The target was the KH type-2 domain of the GTPase Era from Ehrlichia ruminantium.

Target sequence: LRHELPYSLSVVTELVEEKEDNSLIIKQVIYVTKGSHKTIILGKKGEMVKKISMESKSDLENILQVKVHLFLFVKVRE

Starting nanobody, numbered sequentially along the chain: EVQLVESGGGVVQPGGSLRLSCVASRISSSLFVAAWYRQTPGNQRDWLATIAGSRFRNYADSVKGRFTVSRDNAKNTVYLQMNSLRPEDTALYYCRDVLGNYWGQGTLVTVSS

A model of the two together, with the target as the first chain:
């Protein structure tokens, strides 16, 4: 997710916690500089951000060898 | 961007100990999912250990029981304590920010008599 993002995107991790079942909860926020950029990243009915989240979760589970619950949000910050 | 700086490498005799440090900038160590790797010439980087959250620690079998990861949030630093070092532990050791996919420059550990 974080490499090679096109322009004024930044990704900030807000939470990393271990659950009782030895899985990880990770909350990340994608900050964009304009509302139009947020609309693009979210996609229709949030489909784009959901796809990004699913792909990122799969990558992290492979790297970390643990179940990951990834929560990904998009916010505007000028 | 996240910057990672490893330190603490050096030359140590077999059976000795070293503590490596990874200082992270622009990310809080408590939110940092960090991993340690090592690399010998001509080989891929080998995963050694991961630290995440308040209690998640995981180790490769080759180092379990000898190496320990920890962190100090006040210093924004992750550590790798290496005990009972062997000549085969000689390598360039890297710290990785897993979520951001950033790597440090590495710190060299040589285990030799």
């Amino acid at each position: 997710l974080r490499h090679e993002l096109p322009y004024s995107l930044s990704v900030v991790t807000e939470l990393v916690e271990e659950k009782e079942d030895n899985s990880l909860i990770i909350k990340q926020v994608i900050y964009v500089t304009k509302g139009s950029h947020k609309t693009i990243i979210l996609g229709k009915k949030g489909e784009m951000v959901k796809k990004i989240s699913m792909e990122s979760k799969s990558d992290l589970e492979n790297i970390l060898q643990v179940k990951v619950h990834l929560f990904l949000f998009v916010k505007v910050r000028e | 961007e996240v910057q990672l700086v490893e330190s603490g490498g050096g030359v140590v005799q077999p059976g000795g100990s070293l503590r490596l440090s990874c200082v992270a900038s622009r990310i809080s160590s408590s939110l940092f999912v960090a991993a340690w790797y090592r690399q010998t010439p001509g080989n891929q980087r080998d995963w050694l250990a991961t630290i995440a959250g308040s209690r998640f620690r995981n180790y490769a079998d080759s180092v379990k029981g000898r190496f320990t990861v920890s962190r100090d949030n006040a210093k924004n630093t992750v550590y790798l304590q290496m005990n009972s070092l062997r000549p085969e532990d000689t390598a360039l050791y890297y710290c990785r920010d897993v979520l951001g996919n950033y790597w440090g420059q590495g710190t060299l550990v040589t285990v030799s008599s």

All structures and outcomes were computed rather than measured, with each change judged by how a structure prediction model rated the interface.

Round 1 tried L31Y/L99W/N101Q, which ranked lower than the starting design and was dropped. In the binder, CDR1 Leu31 had rested on the target's Thr13–Leu15 strand and CDR3 Leu99 against target Thr13, Ile26 and Leu60, while Asn101 had no steady partner. The variant could not be placed reliably, perhaps because aromatic rings fitted poorly where the leucines had sat.

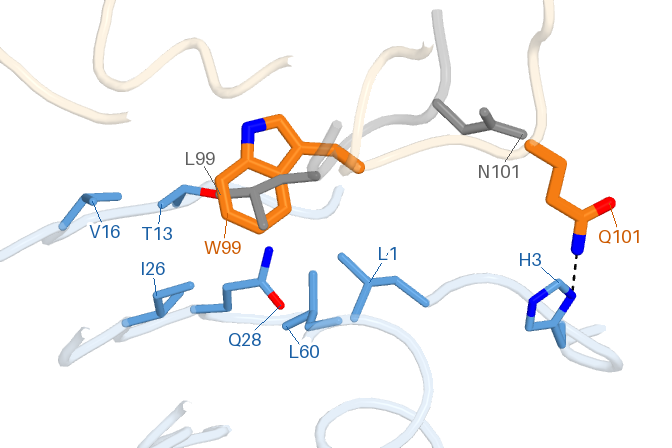
L99W and N101Q near target Thr13, Ile26 and Leu60, with old side chains gray, new ones orange and target residues blue. Dashes in these pictures mark polar contacts in a single prediction; only those that persist from model to model count as bonds in the text.

F56V, in round 2, was predicted to bind more tightly and became the running best. CDR2 Phe56 had touched target Leu24 and Val66 and made a backbone hydrogen bond to Glu18. Valine kept only Val66 but reached Leu64. Binder Thr50 also met Leu64 and bonded to target Ile63's backbone, although binder Val33 and Val98 lost Leu64. The smaller hydrophobic side chain may have let CDR2 settle against the target helix.

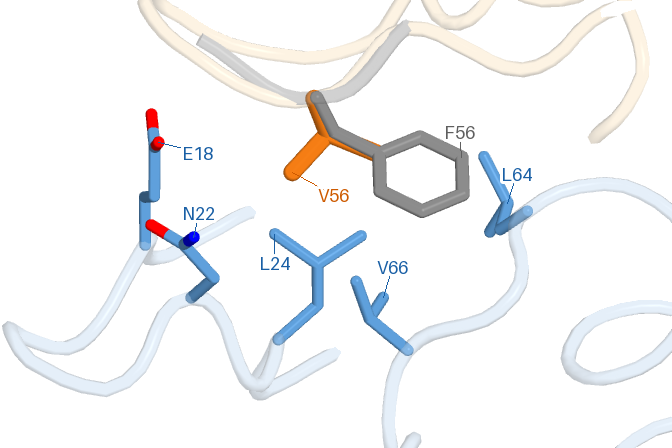
F56V among target Leu24, Leu64 and Val66, with the old binder laid onto the new pose.

Round 3 tested G53R/S54Q/R55Y in CDR2; predicted affinity was about the same, and the running best stayed. Binder Arg53 reached target Val16 and Glu18, where glycine had only grazed Glu18. Replacing binder Arg55 cost a salt bridge with Glu18 and hydrogen bonds to target Lys19 and Asn22, but Gln54 and Tyr55 kept their backbone bonds to Glu18. Gains and losses apparently balanced.

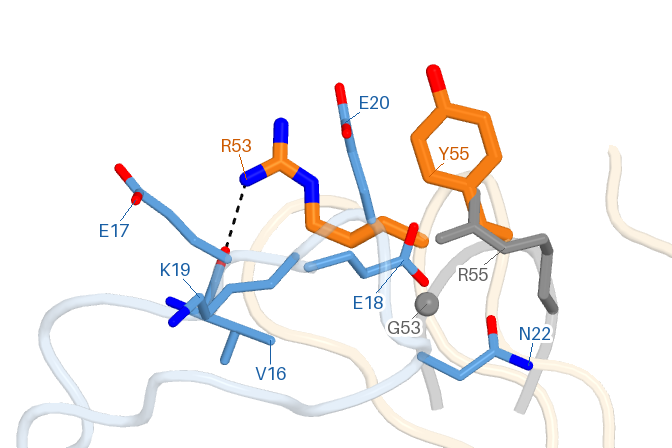
R55Y and G53R beside target Val16, Glu18, Lys19 and Asn22.

With L31F/L99R/N101H, round 4 ranked far lower. Binder Leu31 had covered target Thr13, Leu15 and Val16, and Leu99 had lain against Ile26 and Leu60, with a backbone bond to Gln28. No dependable complex emerged. A charge at that hydrophobic patch was one plausible cause, though it was not tested alone.

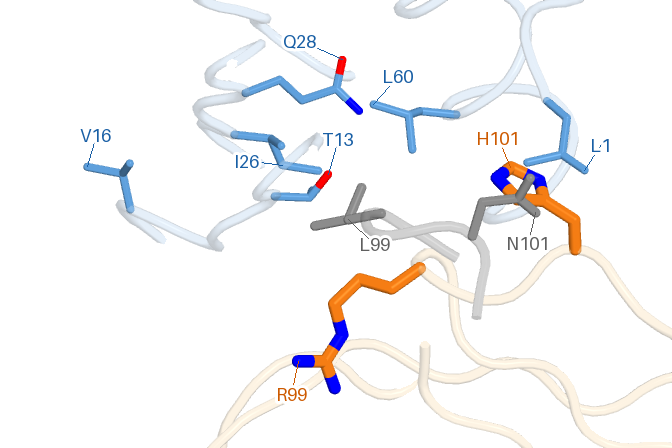
L99R and N101H near target Ile26, Gln28 and Leu60.

Round 5 made G53R alone, and predicted affinity was much lower. Arginine beside target Glu18 might have seemed complementary, yet the model found no convincing arrangement. Since round 3 had tolerated it, its effect evidently depended on its neighbors; binder Arg55, still present here, may have crowded or repelled it.

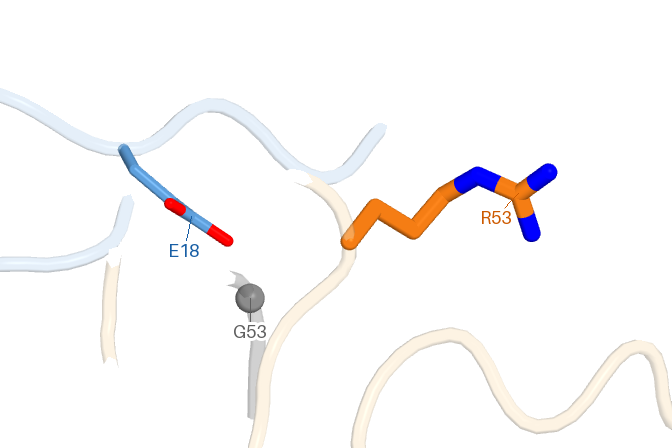
G53R beside target Glu18.

L31S/S54L/R55G, in round 6, was predicted to bind far more weakly. It removed binder Leu31's hydrophobic cover of the target strand, along with the side chains through which Ser54 and Arg55 had engaged target Glu18. The binding mode became uncertain, and the cost could not be divided among the substitutions.

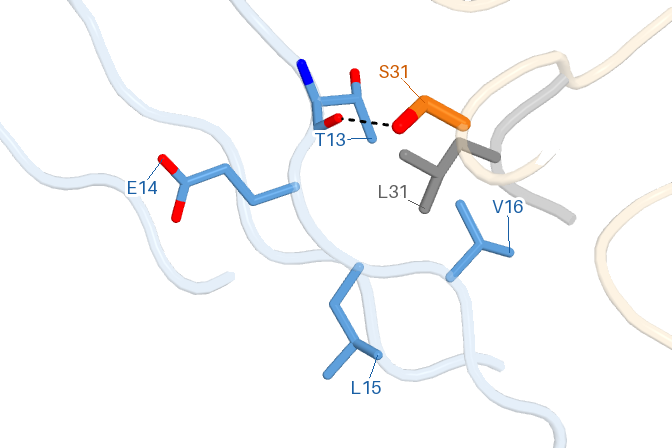
L31S against target Thr13, Leu15 and Val16.

Round 7 introduced G100A in CDR3 and ranked lower. Neither residue touched the target consistently. Elsewhere, binder Thr50 lost its bond to target Ile63, and binder Asn58 left Leu64 as Val33 reached it. Glycine may have allowed a loop shape that alanine disfavored, but the contacts offered no direct explanation.

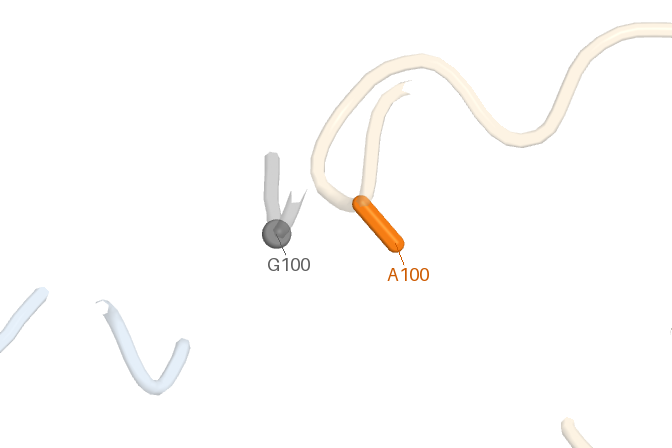
G100A, with no target residue close enough to be drawn.

For L31H/R96Y/V98W in round 8, predicted affinity was far lower. Binder His31 touched only target Glu14, giving up Thr13, Leu15 and Val16. In CDR3, Tyr96 lost arginine's faint contact with target Ile63, while Trp98 kept Ile63 and added Leu60. Binder Val33 also lost target Val16, so added contact with the helix seemed poor compensation for leaving the strand.

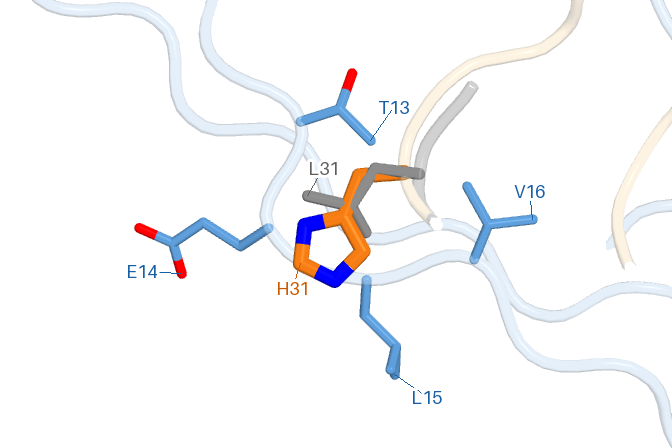
L31H beside target Thr13 through Val16.

Round 9, L31I/V56M/L99I, was predicted to bind more weakly. Binder Ile31 retained only target Thr13, Ile99 retained only Ile26, and Met56 exchanged Leu64 for Leu24. Binder Thr50 lost its hold on the helix as well. All the replacements were hydrophobic, suggesting that shape mattered too: isoleucine branches closer to the backbone than leucine does.

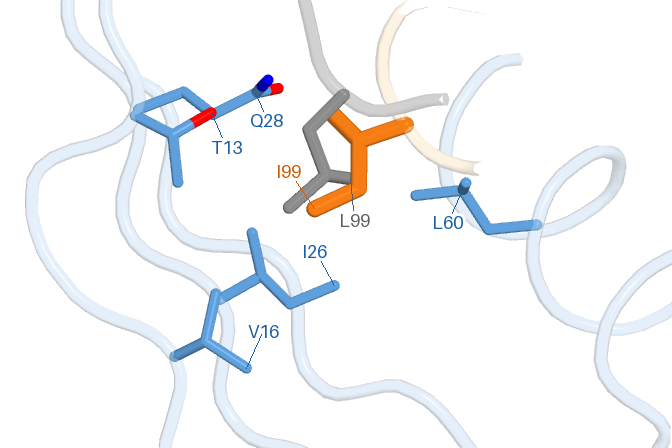
L99I near target Ile26, Gln28 and Leu60.

Round 10 combined V33R/G53H/L99N and ranked much lower. Binder Val33, in CDR1, had met target Val16, Leu99 had met Ile26 and Leu60, and Gly53 had lain near Glu18. The variant had no trustworthy placement, plausibly because charged and polar groups now faced hydrophobic surfaces.

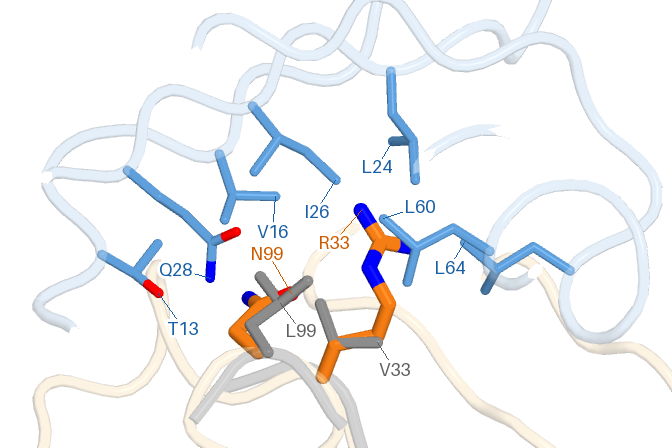
L99N and V33R near target Val16, Ile26 and Leu60, with the variant laid onto the earlier design's pose.

V33Y alone, in round 11, was predicted to bind much more weakly. The model could no longer position the nanobody with confidence. Together with the arginine variant, this suggested that the space beside target Val16 suited a compact side chain.

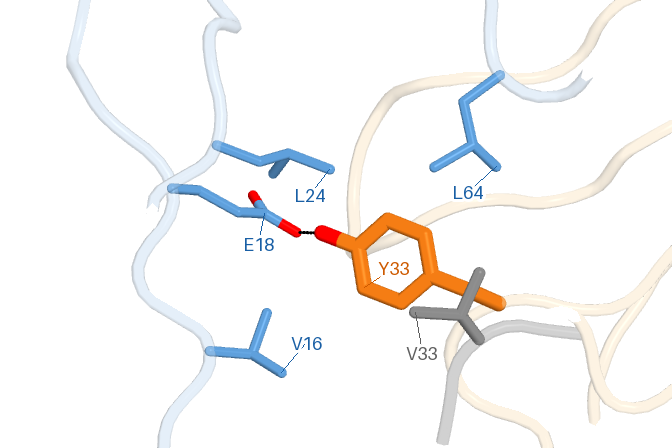
V33Y among target Val16, Leu24 and Leu64.

Round 12 tested L31A, and predicted affinity was again far lower. No reliable complex was obtained, and alanine was probably too short to cover target Thr13, Leu15 and Val16. This substitution isolated the importance of binder Leu31.

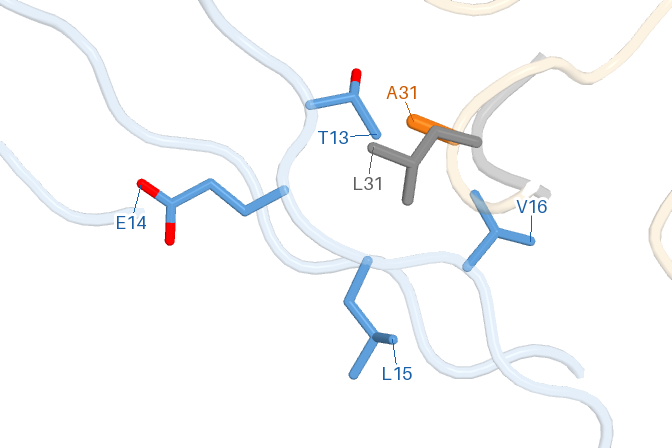
L31A facing target Thr13, Leu15 and Val16.

In round 13, L31F/T50Y/V98P ranked far lower. Besides replacing binder Leu31, it removed the Thr50 hydroxyl near target Ile63's backbone and put a backbone-restricting proline where Val98 had touched Ile63. The pose was unresolved, and any of these could have been responsible.

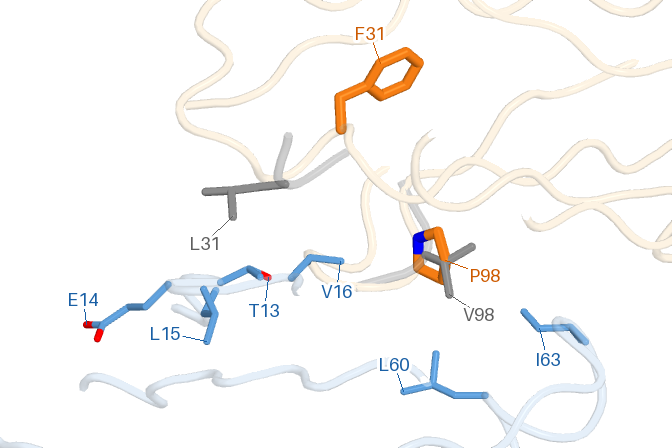
L31F and V98P near target Leu15, Val16 and Ile63, with the variant laid onto the earlier design's pose.

Round 14 tried G53R/S54Y/R55Y, which was predicted to bind more tightly and replaced the running best. All the new residues made backbone hydrogen bonds to target Glu18. Binder Tyr54 also leaned against Glu18, and Tyr55 against Glu18 and Lys19, without the former salt bridge. Binder Thr50 moved its bond to target Leu64's backbone, and framework Trp47 reached target Gln65. Only position 54 differed from round 3, so tyrosine outranked glutamine in this setting, perhaps by offering Glu18 a broader surface.

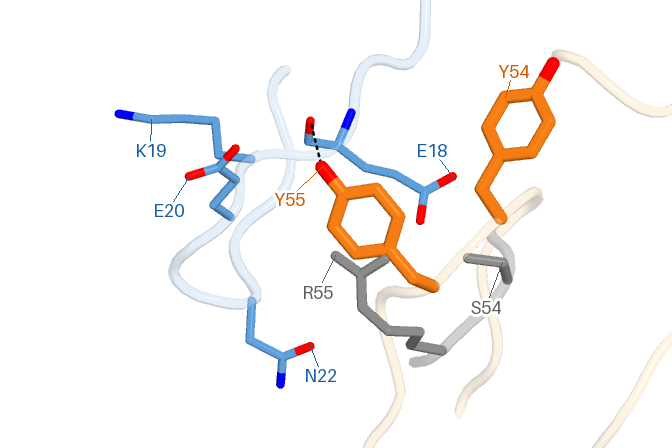
R55Y and S54Y beside target Glu18, Lys19 and Glu20.

Y54W/Y55L/R57M, in round 15, had much lower predicted affinity. It replaced both binder tyrosines lying along target Glu18, as well as Arg57, whose backbone had bonded to target Asn22. No credible pose remained. Backbone bonds can survive side-chain changes in principle, so these side chains may have helped hold CDR2 in position.

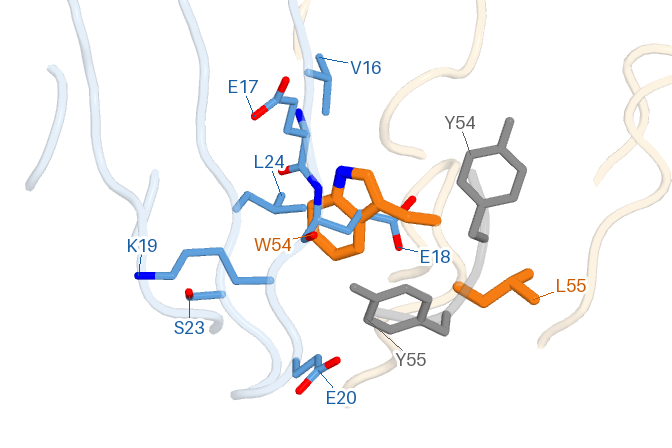
Y55L and Y54W near target Glu18, Lys19 and Glu20, with the variant laid onto the earlier design's pose.

Round 16 made S28P/Y54Q/V98T, ranked higher and was kept. Binder Pro28 in CDR1, like serine, had no steady target contact. Gln54 preserved tyrosine's contacts with target Glu18, and Thr98 preserved valine's with Ile63 and Leu64. Binder Val33, Tyr55 and Arg96 gained target Leu64, Glu20 and Ile63, respectively, while Val56 lost Val66. CDR2 now matched round 3, so the advantage over that variant came from S28P, V98T or both, possibly through loop shape.

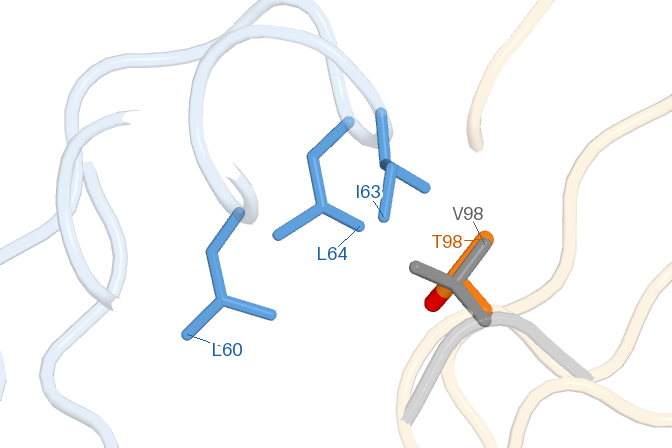
V98T beside target Leu60, Ile63 and Leu64.

That design was the overall best. It carried S28P/G53R/S54Q/R55Y/F56V/V98T, had a confidently modelled interface and was predicted to bind far more tightly than the start.

Final sequence: EVQLVESGGGVVQPGGSLRLSCVASRIPSSLFVAAWYRQTPGNQRDWLATIARQYVRNYADSVKGRFTVSRDNAKNTVYLQMNSLRPEDTALYYCRDTLGNYWGQGTLVTVSS

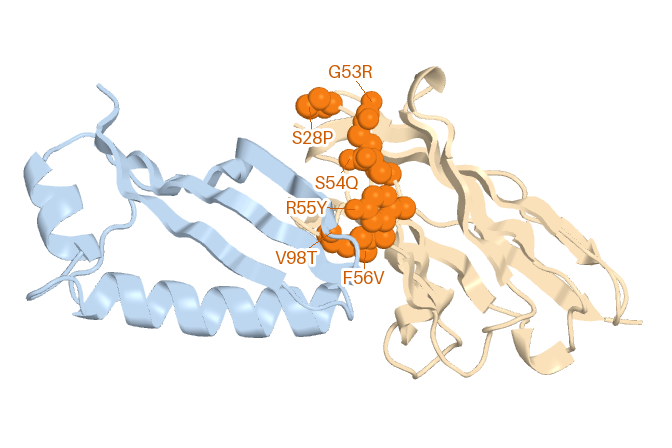
The final complex, with the target pale blue, the binder pale orange and side chains that differ from the start as orange spheres.

Overall, the predictions favored hydrophobic side chains of moderate size against the target's strands: binder Leu31 on Thr13 and Leu15, Val33 between Val16 and helical Leu64, and Leu99 on Ile26. On the helix, they favored compact residues, with binder Thr50 bonding to the backbone and threonine or valine at 98 against Ile63 and Leu64. Around target Glu18, they favored backbone hydrogen bonds from binder positions 53–56, with glutamine or tyrosine at 54, tyrosine at 55 and valine at 56; a salt bridge was dispensable.

The predictions argued against shrinking binder Leu31, enlarging Val33, replacing Gly100 with alanine, or adding Arg53 without changing its neighbors. Every variant that replaced Leu31 or Leu99 ranked lower, although Leu99 was never changed alone.